Researcher: One arginine stands out on this target because it sits on a helix with a valine on either side of it in the contact patch, a positive charge in greasy surroundings. The protein is an AsnC/Lrp ligand-binding domain from Chloroflexota, and the binder is a nanobody.
Target sequence: MKAHVLVKTQKMETANVVEVMRRVKGVVVADLTFGSYDAIAIVEAEDLNAPGRAIIREIRTLSGILDTITCLAVGATTPAGSR
Starting nanobody: EVQLLESGGGLVQAGDSLRLSCAASGRTSLVYSMGWFRQAPGKEREFVAAINWRDGSTYYADSVKGRFTISRDNAKNTVYLQMNSLKPEDTAIYYCAATVLKGEDYIPRSDKYFYWGQGTQVTVSS

Here is the predicted structure of the unmutated complex.
Amino acid sequence: MKAHVLVKTQKMETANVVEVMRRVKGVVVADLTFGSYDAIAIVEAEDLNAPGRAIIREIRTLSGILDTITCLAVGATTPAGSR
Amino acid sequence: EVQLLESGGGLVQAGDSLRLSCAASGRTSLVYSMGWFRQAPGKEREFVAAINWRDGSTYYADSVKGRFTISRDNAKNTVYLQMNSLKPEDTAIYYCAATVLKGEDYIPRSDKYFYWGQGTQVTVSS
């Protein structure tokens, strides 16, 4: 299961926030973005219940983050799992 | 990147005092809390104390309350652990740690700390 977390950061802190997001367990990609949001994190978890929500909460609690929007990824390329 | 450098460990006798220091350097602007964990041989790492970098709130494990005091010097980006009335049971490697996470429930959880020092040995003989 994948989620995309769009992140607004404090000015001057975006690079630091991106580096820290990469250290969060379950974040597989974190990058700077150009546009309405300053960065993005891609979160993978076994499911979006307690484990997925915990990772997303951890991102929201990072110092330097002002706001987040979480989008669930709808991937046609993800193989069907046995569970 | 945040680097943490501990000092002040050593060998002391029961009842003695020791002061540990931890200096933080590098990209420290996101650090929210700093604290100490300890690990004795064959045991799991355990929370000792932490201090909130912004408001100075302090947190202690029950096993050290009343004996240990955590403090900070923001001008030096340094945290101190004053350890009084030391017992042989306090013998451990003491690790300085820092987190960027703002959750208060995260403070005693070692898996929520992103930056760790190399550790300093504290040995308390009877």
What surrounds that arginine?

Modeller: It is target R23, between V20 and V24. The same helix offers E13, N16 and V17, a second one brings R57, E58 and T61, and a loop adds L62, S63 and G64. So the site is a greasy strip edged with charges of both signs. Binder numbers simply count along the chain. The structures, like every gain, loss or null result we discuss, are computed, not measured.

Researcher: Take the first step, then: R27I/L101P/G103K/Y106W. R27 is in CDR1 and the other three are in CDR3. What do these swaps do together?

Modeller: They are expected to hurt badly, so the starting design remains the incumbent. In it, binder L101 packs against target E58 and L62, Y106 hydrogen-bonds to R57 and lies against R57 and T61, and R27 hydrogen-bonds to N16. G103 only grazes T61. With all four swaps, the model cannot settle on a placement, so there are no new contacts to read. Losing leucine's greasy side chain at 101 may contribute, but the step can't say which swap matters most.

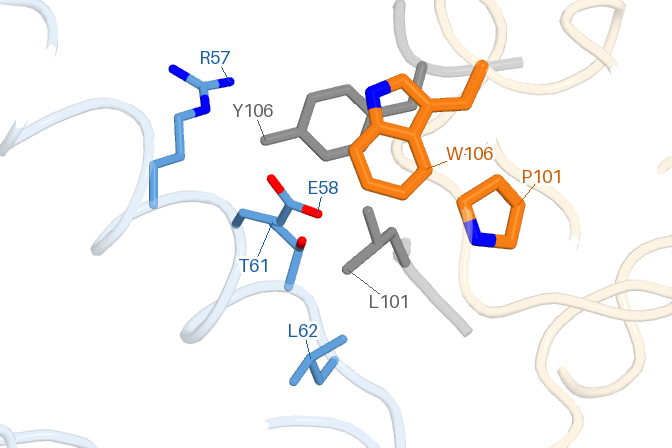
Binder swaps Y106W and L101P near target R57, E58, T61 and L62, with the old side chains in gray, the new ones in orange and the target's residues in blue. Each close-up shows one of several predicted models, with close polar atoms joined by dashes; the discussion ignores those that don't recur across predictions.

Researcher: What if L101 changes alone, to a larger greasy residue: L101F?

Modeller: That swap is expected to make little difference, and the incumbent stays. F101 still packs on target E58 and L62 and also reaches V24, while binder Y115 gives up its packing on R23. Phenylalanine is greasy like leucine, which probably explains why the position accepts it.

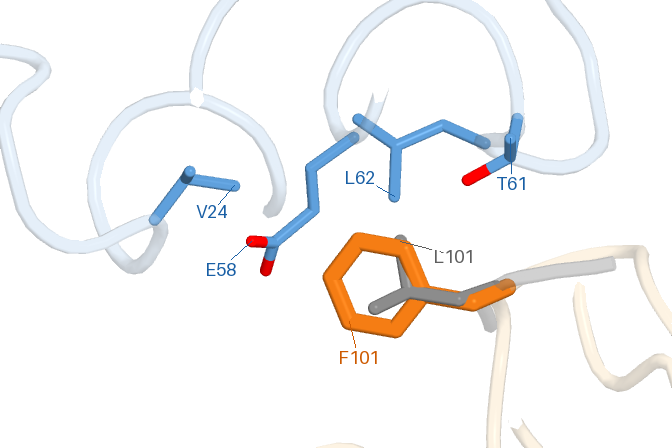
Binder swap L101F beside target V24, E58, T61 and L62.

Researcher: Back to CDR1, with Y32W on its own. Does a bigger aromatic residue matter there?

Modeller: It is expected to help, and W32 is carried into the new incumbent. The contacts don't show why. Both tyrosine and tryptophan merely brush target S63, and nothing else at the interface is seen to change.

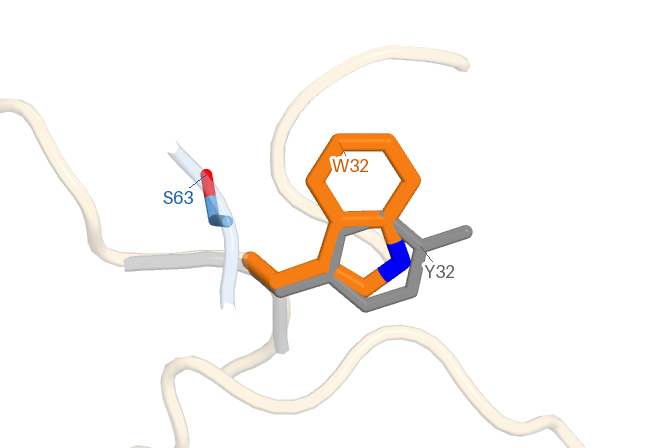
Binder swap Y32W near target S63.

Researcher: Now a step across all three loops: R27V in CDR1, W53L in CDR2, and V100P/F114Y in CDR3.

Modeller: Together these are expected to help, so all four join the incumbent. The clearest new contact is at 114. Binder Y114 keeps the packing F114 had on target V20, R23, V24 and L62, keeps the backbone hydrogen bond to R23, and adds a hydrogen bond to E58. P100 holds the same contacts as V100: packing on V20 and L62, and a backbone-to-backbone hydrogen bond with S63. V27 packs on N16, but R27's hydrogen bond to N16 and salt bridge with E19 are gone. Position 53 has no steady contact before or after. Tyrosine's added polar group is a plausible source of the gain, though the step doesn't isolate it.

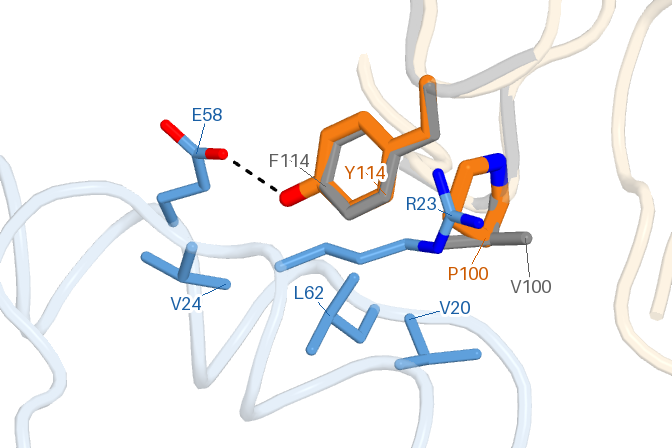
Binder swaps F114Y and V100P near target V20, R23, V24, E58 and L62.

Researcher: Consider L30F/Y115E. One swap enlarges a greasy CDR1 residue, and the other puts a negative charge near the end of CDR3.

Modeller: This pair is expected to hurt badly, and neither swap is kept. Binder L30 packs on target E13, N16 and V17, and its backbone hydrogen-bonds to S63. F30 shifts toward V20 and S63, leaving E13 and losing that backbone bond. E115 does replace Y115's packing on R23 with a salt bridge, but binder E1 loses its own salt bridge to R23, and S29 loses its hydrogen bond to E13. The bulkier ring may disturb CDR1, though the pair alone can't prove it.

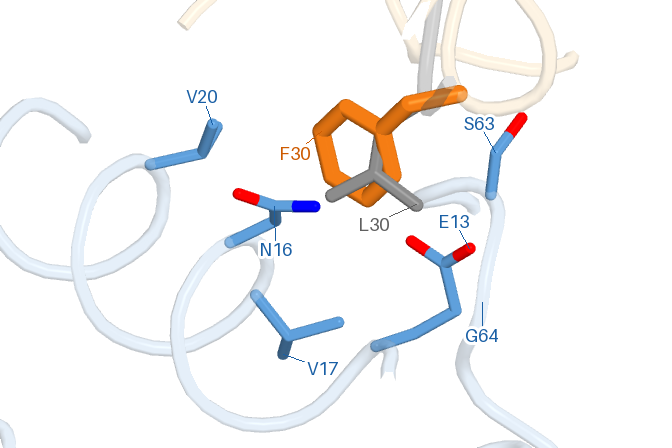
Binder swap L30F near target E13, N16, V17, V20, S63 and G64.

Researcher: And L30F with a different partner, Y115V?

Modeller: Again a large harm is expected, and the incumbent is unchanged. F30 makes much the same packing as before and this time keeps the backbone hydrogen bond to target S63. V115 only grazes R23, E1's salt bridge to R23 disappears, V27 no longer packs on N16, and Y114 loses V24. L30F is common to both failing pairs, so its extra size is a reasonable suspect, but it has not been tested alone.

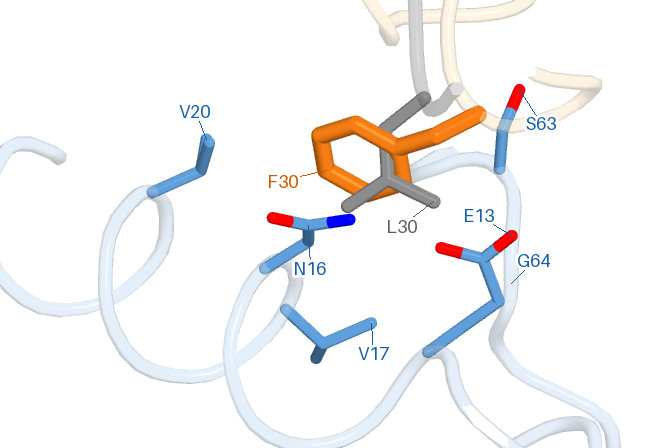
Binder swap L30F, from the pair with Y115V, near target E13, N16, V17, V20, S63 and G64.

Researcher: Two conservative swaps, V27I/Y106F. The second removes only a hydroxyl.

Modeller: No real change is expected, and the incumbent stands. That is surprising given the contacts. I27 loses V27's packing on target N16, F106 loses both the hydrogen bond to R57 and the packing on T61, and L30's backbone bond to S63 goes too. The contacts don't explain why the pair comes out level.

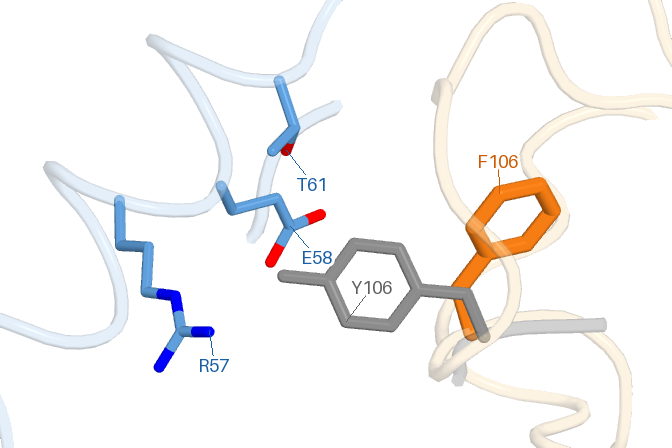
Binder swap Y106F near target R57, E58 and T61.

Researcher: Next, L30S/D105N/Y106R/Y114R, which brings two new arginines into CDR3.

Modeller: Expect this one to hurt badly; none of it is kept. In the incumbent, L30 packs on target E13, N16 and V17, Y106 hydrogen-bonds to R57, and Y114 packs around R23 while bonding to E58. D105 only grazes R57. No trustworthy arrangement emerges for the variant. One likely problem is like charges meeting, with new arginines close to target R57 and R23, but four swaps share the blame.

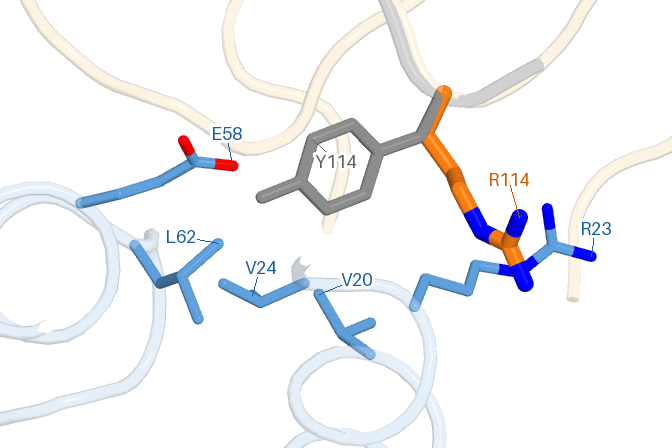
Binder swap Y114R, laid onto the earlier design's pose, near target V20, R23, V24, E58 and L62.

Researcher: What about S29Y/W32D/L101A/Y115L?

Modeller: Here too the step is expected to do serious harm, so the incumbent holds. The contacts at stake are S29's hydrogen bond to target E13, L101's packing on E58, T61 and L62, and Y115's packing on R23; W32 only brushes S63. The variant's pose is too uncertain to interpret. Alanine at 101 offers less greasy surface than leucine, which may weaken the grip, but the other swaps can't be cleared.

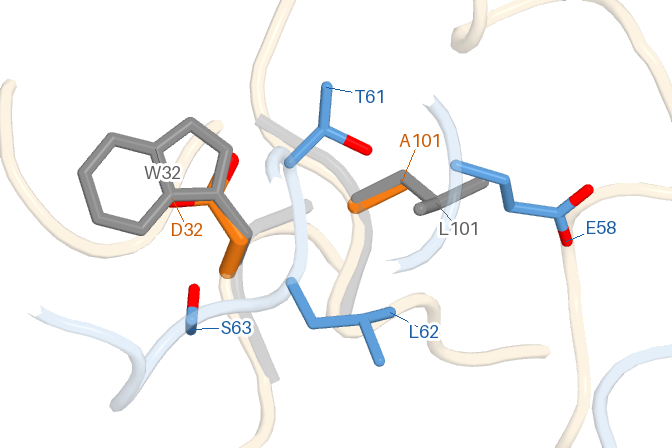
Binder swaps L101A and W32D near target E58, T61, L62 and S63.

Researcher: Then L30R/P100F/Y106L/Y114Q?

Modeller: Severe damage is expected, and all four swaps are dropped. L30 and P100 both make greasy contacts, with target V17 and with V20 and L62 respectively. Y106 bonds to R57, and Y114 covers V20, R23, V24 and L62. The model finds no dependable way to dock the new version. Glutamine lacks tyrosine's aromatic ring, so Q114 probably covers that patch less well, but the combination hides each swap's share.

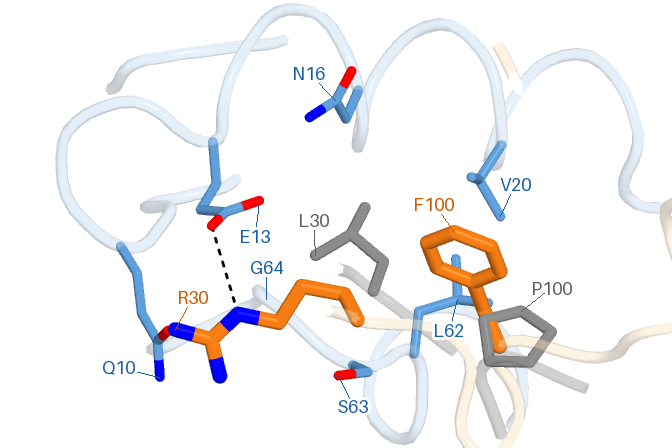
Binder swaps L30R and P100F near target Q10, E13, N16, V20, L62, S63 and G64.

Researcher: Y115S alone, then. Does the binder miss that tyrosine?

Modeller: Hardly: the swap is expected to be neutral, and Y115 stays in the incumbent. Y115 packs on target R23, while the smaller S115 only skims it. The tyrosine's contact therefore seems to contribute little in this setting.

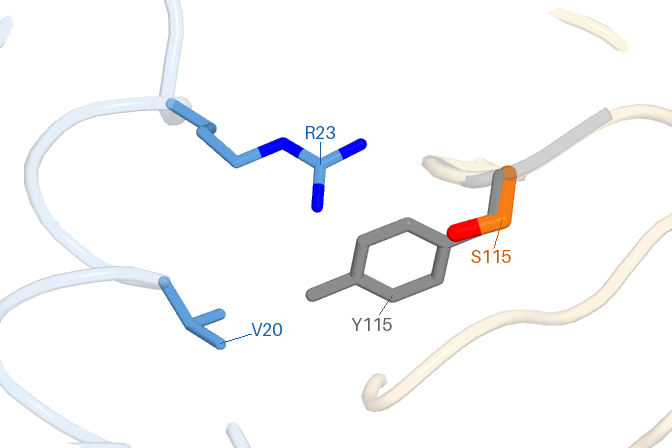
Binder swap Y115S near target V20 and R23.

Researcher: S29T/L101P/D105I/Y106R returns to several familiar positions. What is the verdict?

Modeller: It is expected to hurt badly, leaving the incumbent as it was. S29's bond to target E13, L101's packing on E58, T61 and L62, and Y106's bond to R57 are all put at risk, and the prediction offers no reliable pose to replace them. Near R57, the swaps remove a negative charge at 105 and add a positive one at 106, which should be unfavorable. Even so, the harm can't be pinned on that pair alone.

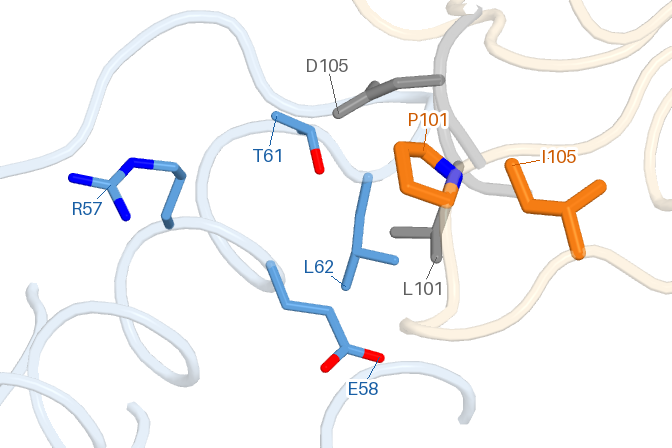
Binder swaps L101P and D105I near target R57, E58, T61 and L62.

Researcher: S33I/Y115E now: a CDR1 swap alongside the glutamate we met earlier.

Modeller: This step is expected to help, and both swaps enter the incumbent. Binder E115 replaces Y115's packing on target R23 with a salt bridge. Y106 regains packing on R57, while L101 loses T61. Position 33 has no steady target contact with either residue. Opposite charges at 115 and R23 offer a sensible reason for the gain, but S33I may contribute. The result also adds to the suspicion that L30F, not Y115E, spoiled the earlier pair.

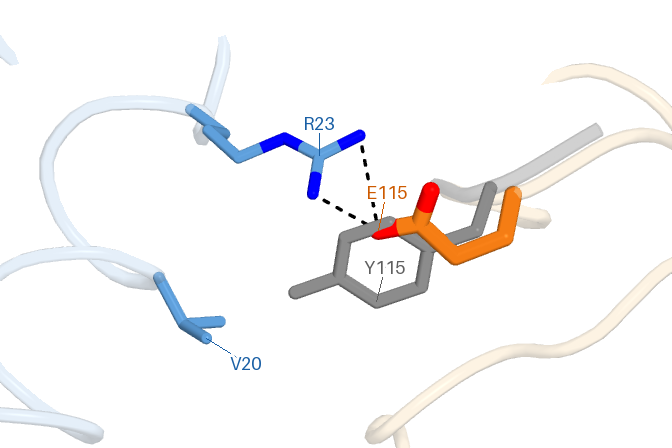
Binder swap Y115E near target V20 and R23.

Researcher: With that in place, what does S29D/L30T/L101Y/Y106H do?

Modeller: A heavy loss is expected, so the incumbent keeps its residues. S29 hydrogen-bonds to target E13, L30 packs on E13, N16, V17 and S63, L101 packs on E58 and L62, and Y106 engages R57 and T61. With the swaps, the predicted placement falls apart. D29 would bring a negative charge toward the negative E13, a likely handicap, though not one the step isolates.

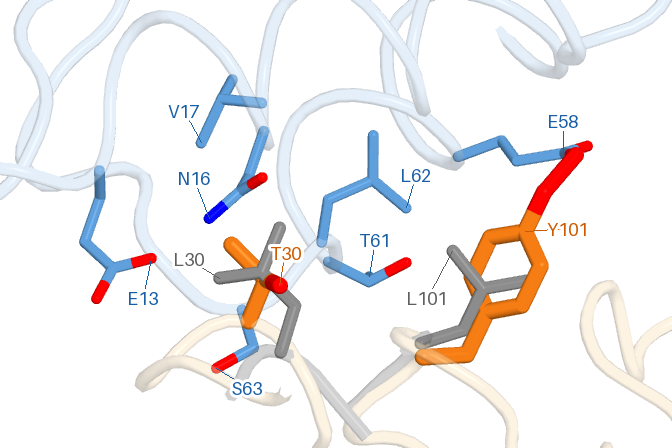
Binder swaps L30T and L101Y near target E13, N16, V17, E58, T61, L62 and S63.

Researcher: And L30G/W32H/K102M/Y114F?

Modeller: Also expected to hurt badly, with nothing carried forward. L30's packing is at stake again, as are K102's contacts with target T61 and S63, including a backbone-to-backbone hydrogen bond with T61, and Y114's bond to E58. No firm pose survives. Glycine has no side chain to replace leucine's packing, so L30G is a fair suspect. F114 was present in the starting design, so it is less likely to be ruinous by itself.

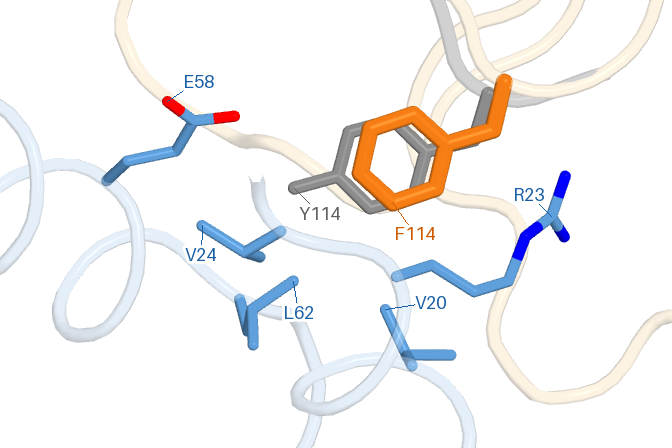
Binder swap Y114F near target V20, R23, V24, E58 and L62.

Researcher: Finally for CDR3, P100L/K102R/Y106F/Y114W. Is more bulk useful?

Modeller: No, it is expected to hurt badly, and the incumbent survives. This time there are contacts to compare. W114 keeps the hydrogen bond to target E58 but loses its packing and backbone bond at R23. L100 no longer packs on L62, and F106 barely meets T61. R102's side chain gains hydrogen bonds to the backbone of R60, T61, L62 and I65. Against that, two salt bridges vanish: D105 with R57, and K112 with E58. Losing those charge pairs probably outweighs the gains, whichever swap causes it.

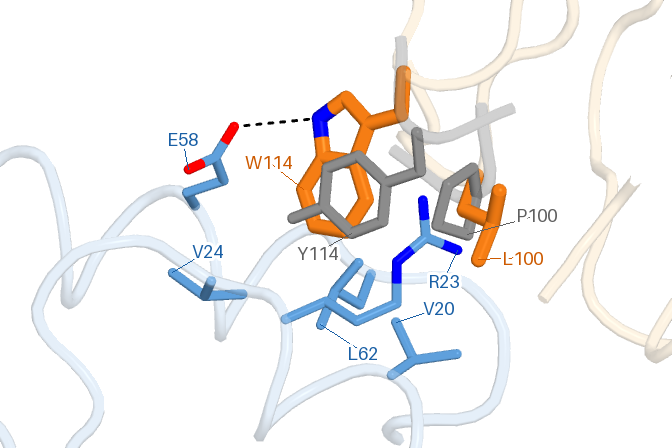
Binder swaps Y114W and P100L near target V20, R23, V24, E58 and L62.

Researcher: So which design comes out on top, and how far has it moved?

Modeller: It is the incumbent from the S33I/Y115E step. It carries R27V/Y32W/S33I/W53L/V100P/F114Y/Y115E and is expected to bind far better than the start.
Best design: EVQLLESGGGLVQAGDSLRLSCAASGVTSLVWIMGWFRQAPGKEREFVAAINLRDGSTYYADSVKGRFTISRDNAKNTVYLQMNSLKPEDTAIYYCAATPLKGEDYIPRSDKYYEWGQGTQVTVSS

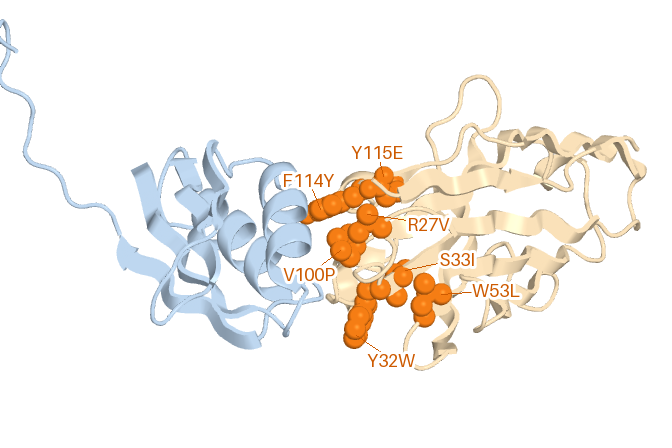
The whole final complex, with the target in pale blue, the nanobody in pale orange and the side chains that differ from the start as orange spheres.

Researcher: What does this target want from a binder?

Modeller: The predictions favor greasy contacts framed by matched charges. In CDR1, they favor leucine at 30 against target E13, N16, V17 and S63; phenylalanine, serine, arginine, threonine and glycine appear there only in failing combinations. Serine at 29 suits E13, and an acid there looks risky. Tryptophan at 32 helps for reasons the contacts don't reveal.

In CDR3, position 101 favors a greasy side chain, leucine or phenylalanine, over E58 and L62. Proline works at 100, near V20 and L62, but appears at 101 only in failing sets. Tyrosine at 114 combines aromatic packing around R23 with a bond to E58, and arginine, glutamine and tryptophan all fail there in company. Glutamate at 115 pairs with R23, while serine is merely tolerated in place of tyrosine.

Around the second helix, D105 suits R57 and K112 suits E58, though K112 is never varied. Tyrosine at 106 also meets R57, but its hydroxyl may be dispensable, since Y106F comes out level in one pair. The main things to avoid are positive charge beside R23 or R57, and lost greasy surface at 30 or 101. Most of those warnings come from grouped swaps, so they are leads to test singly.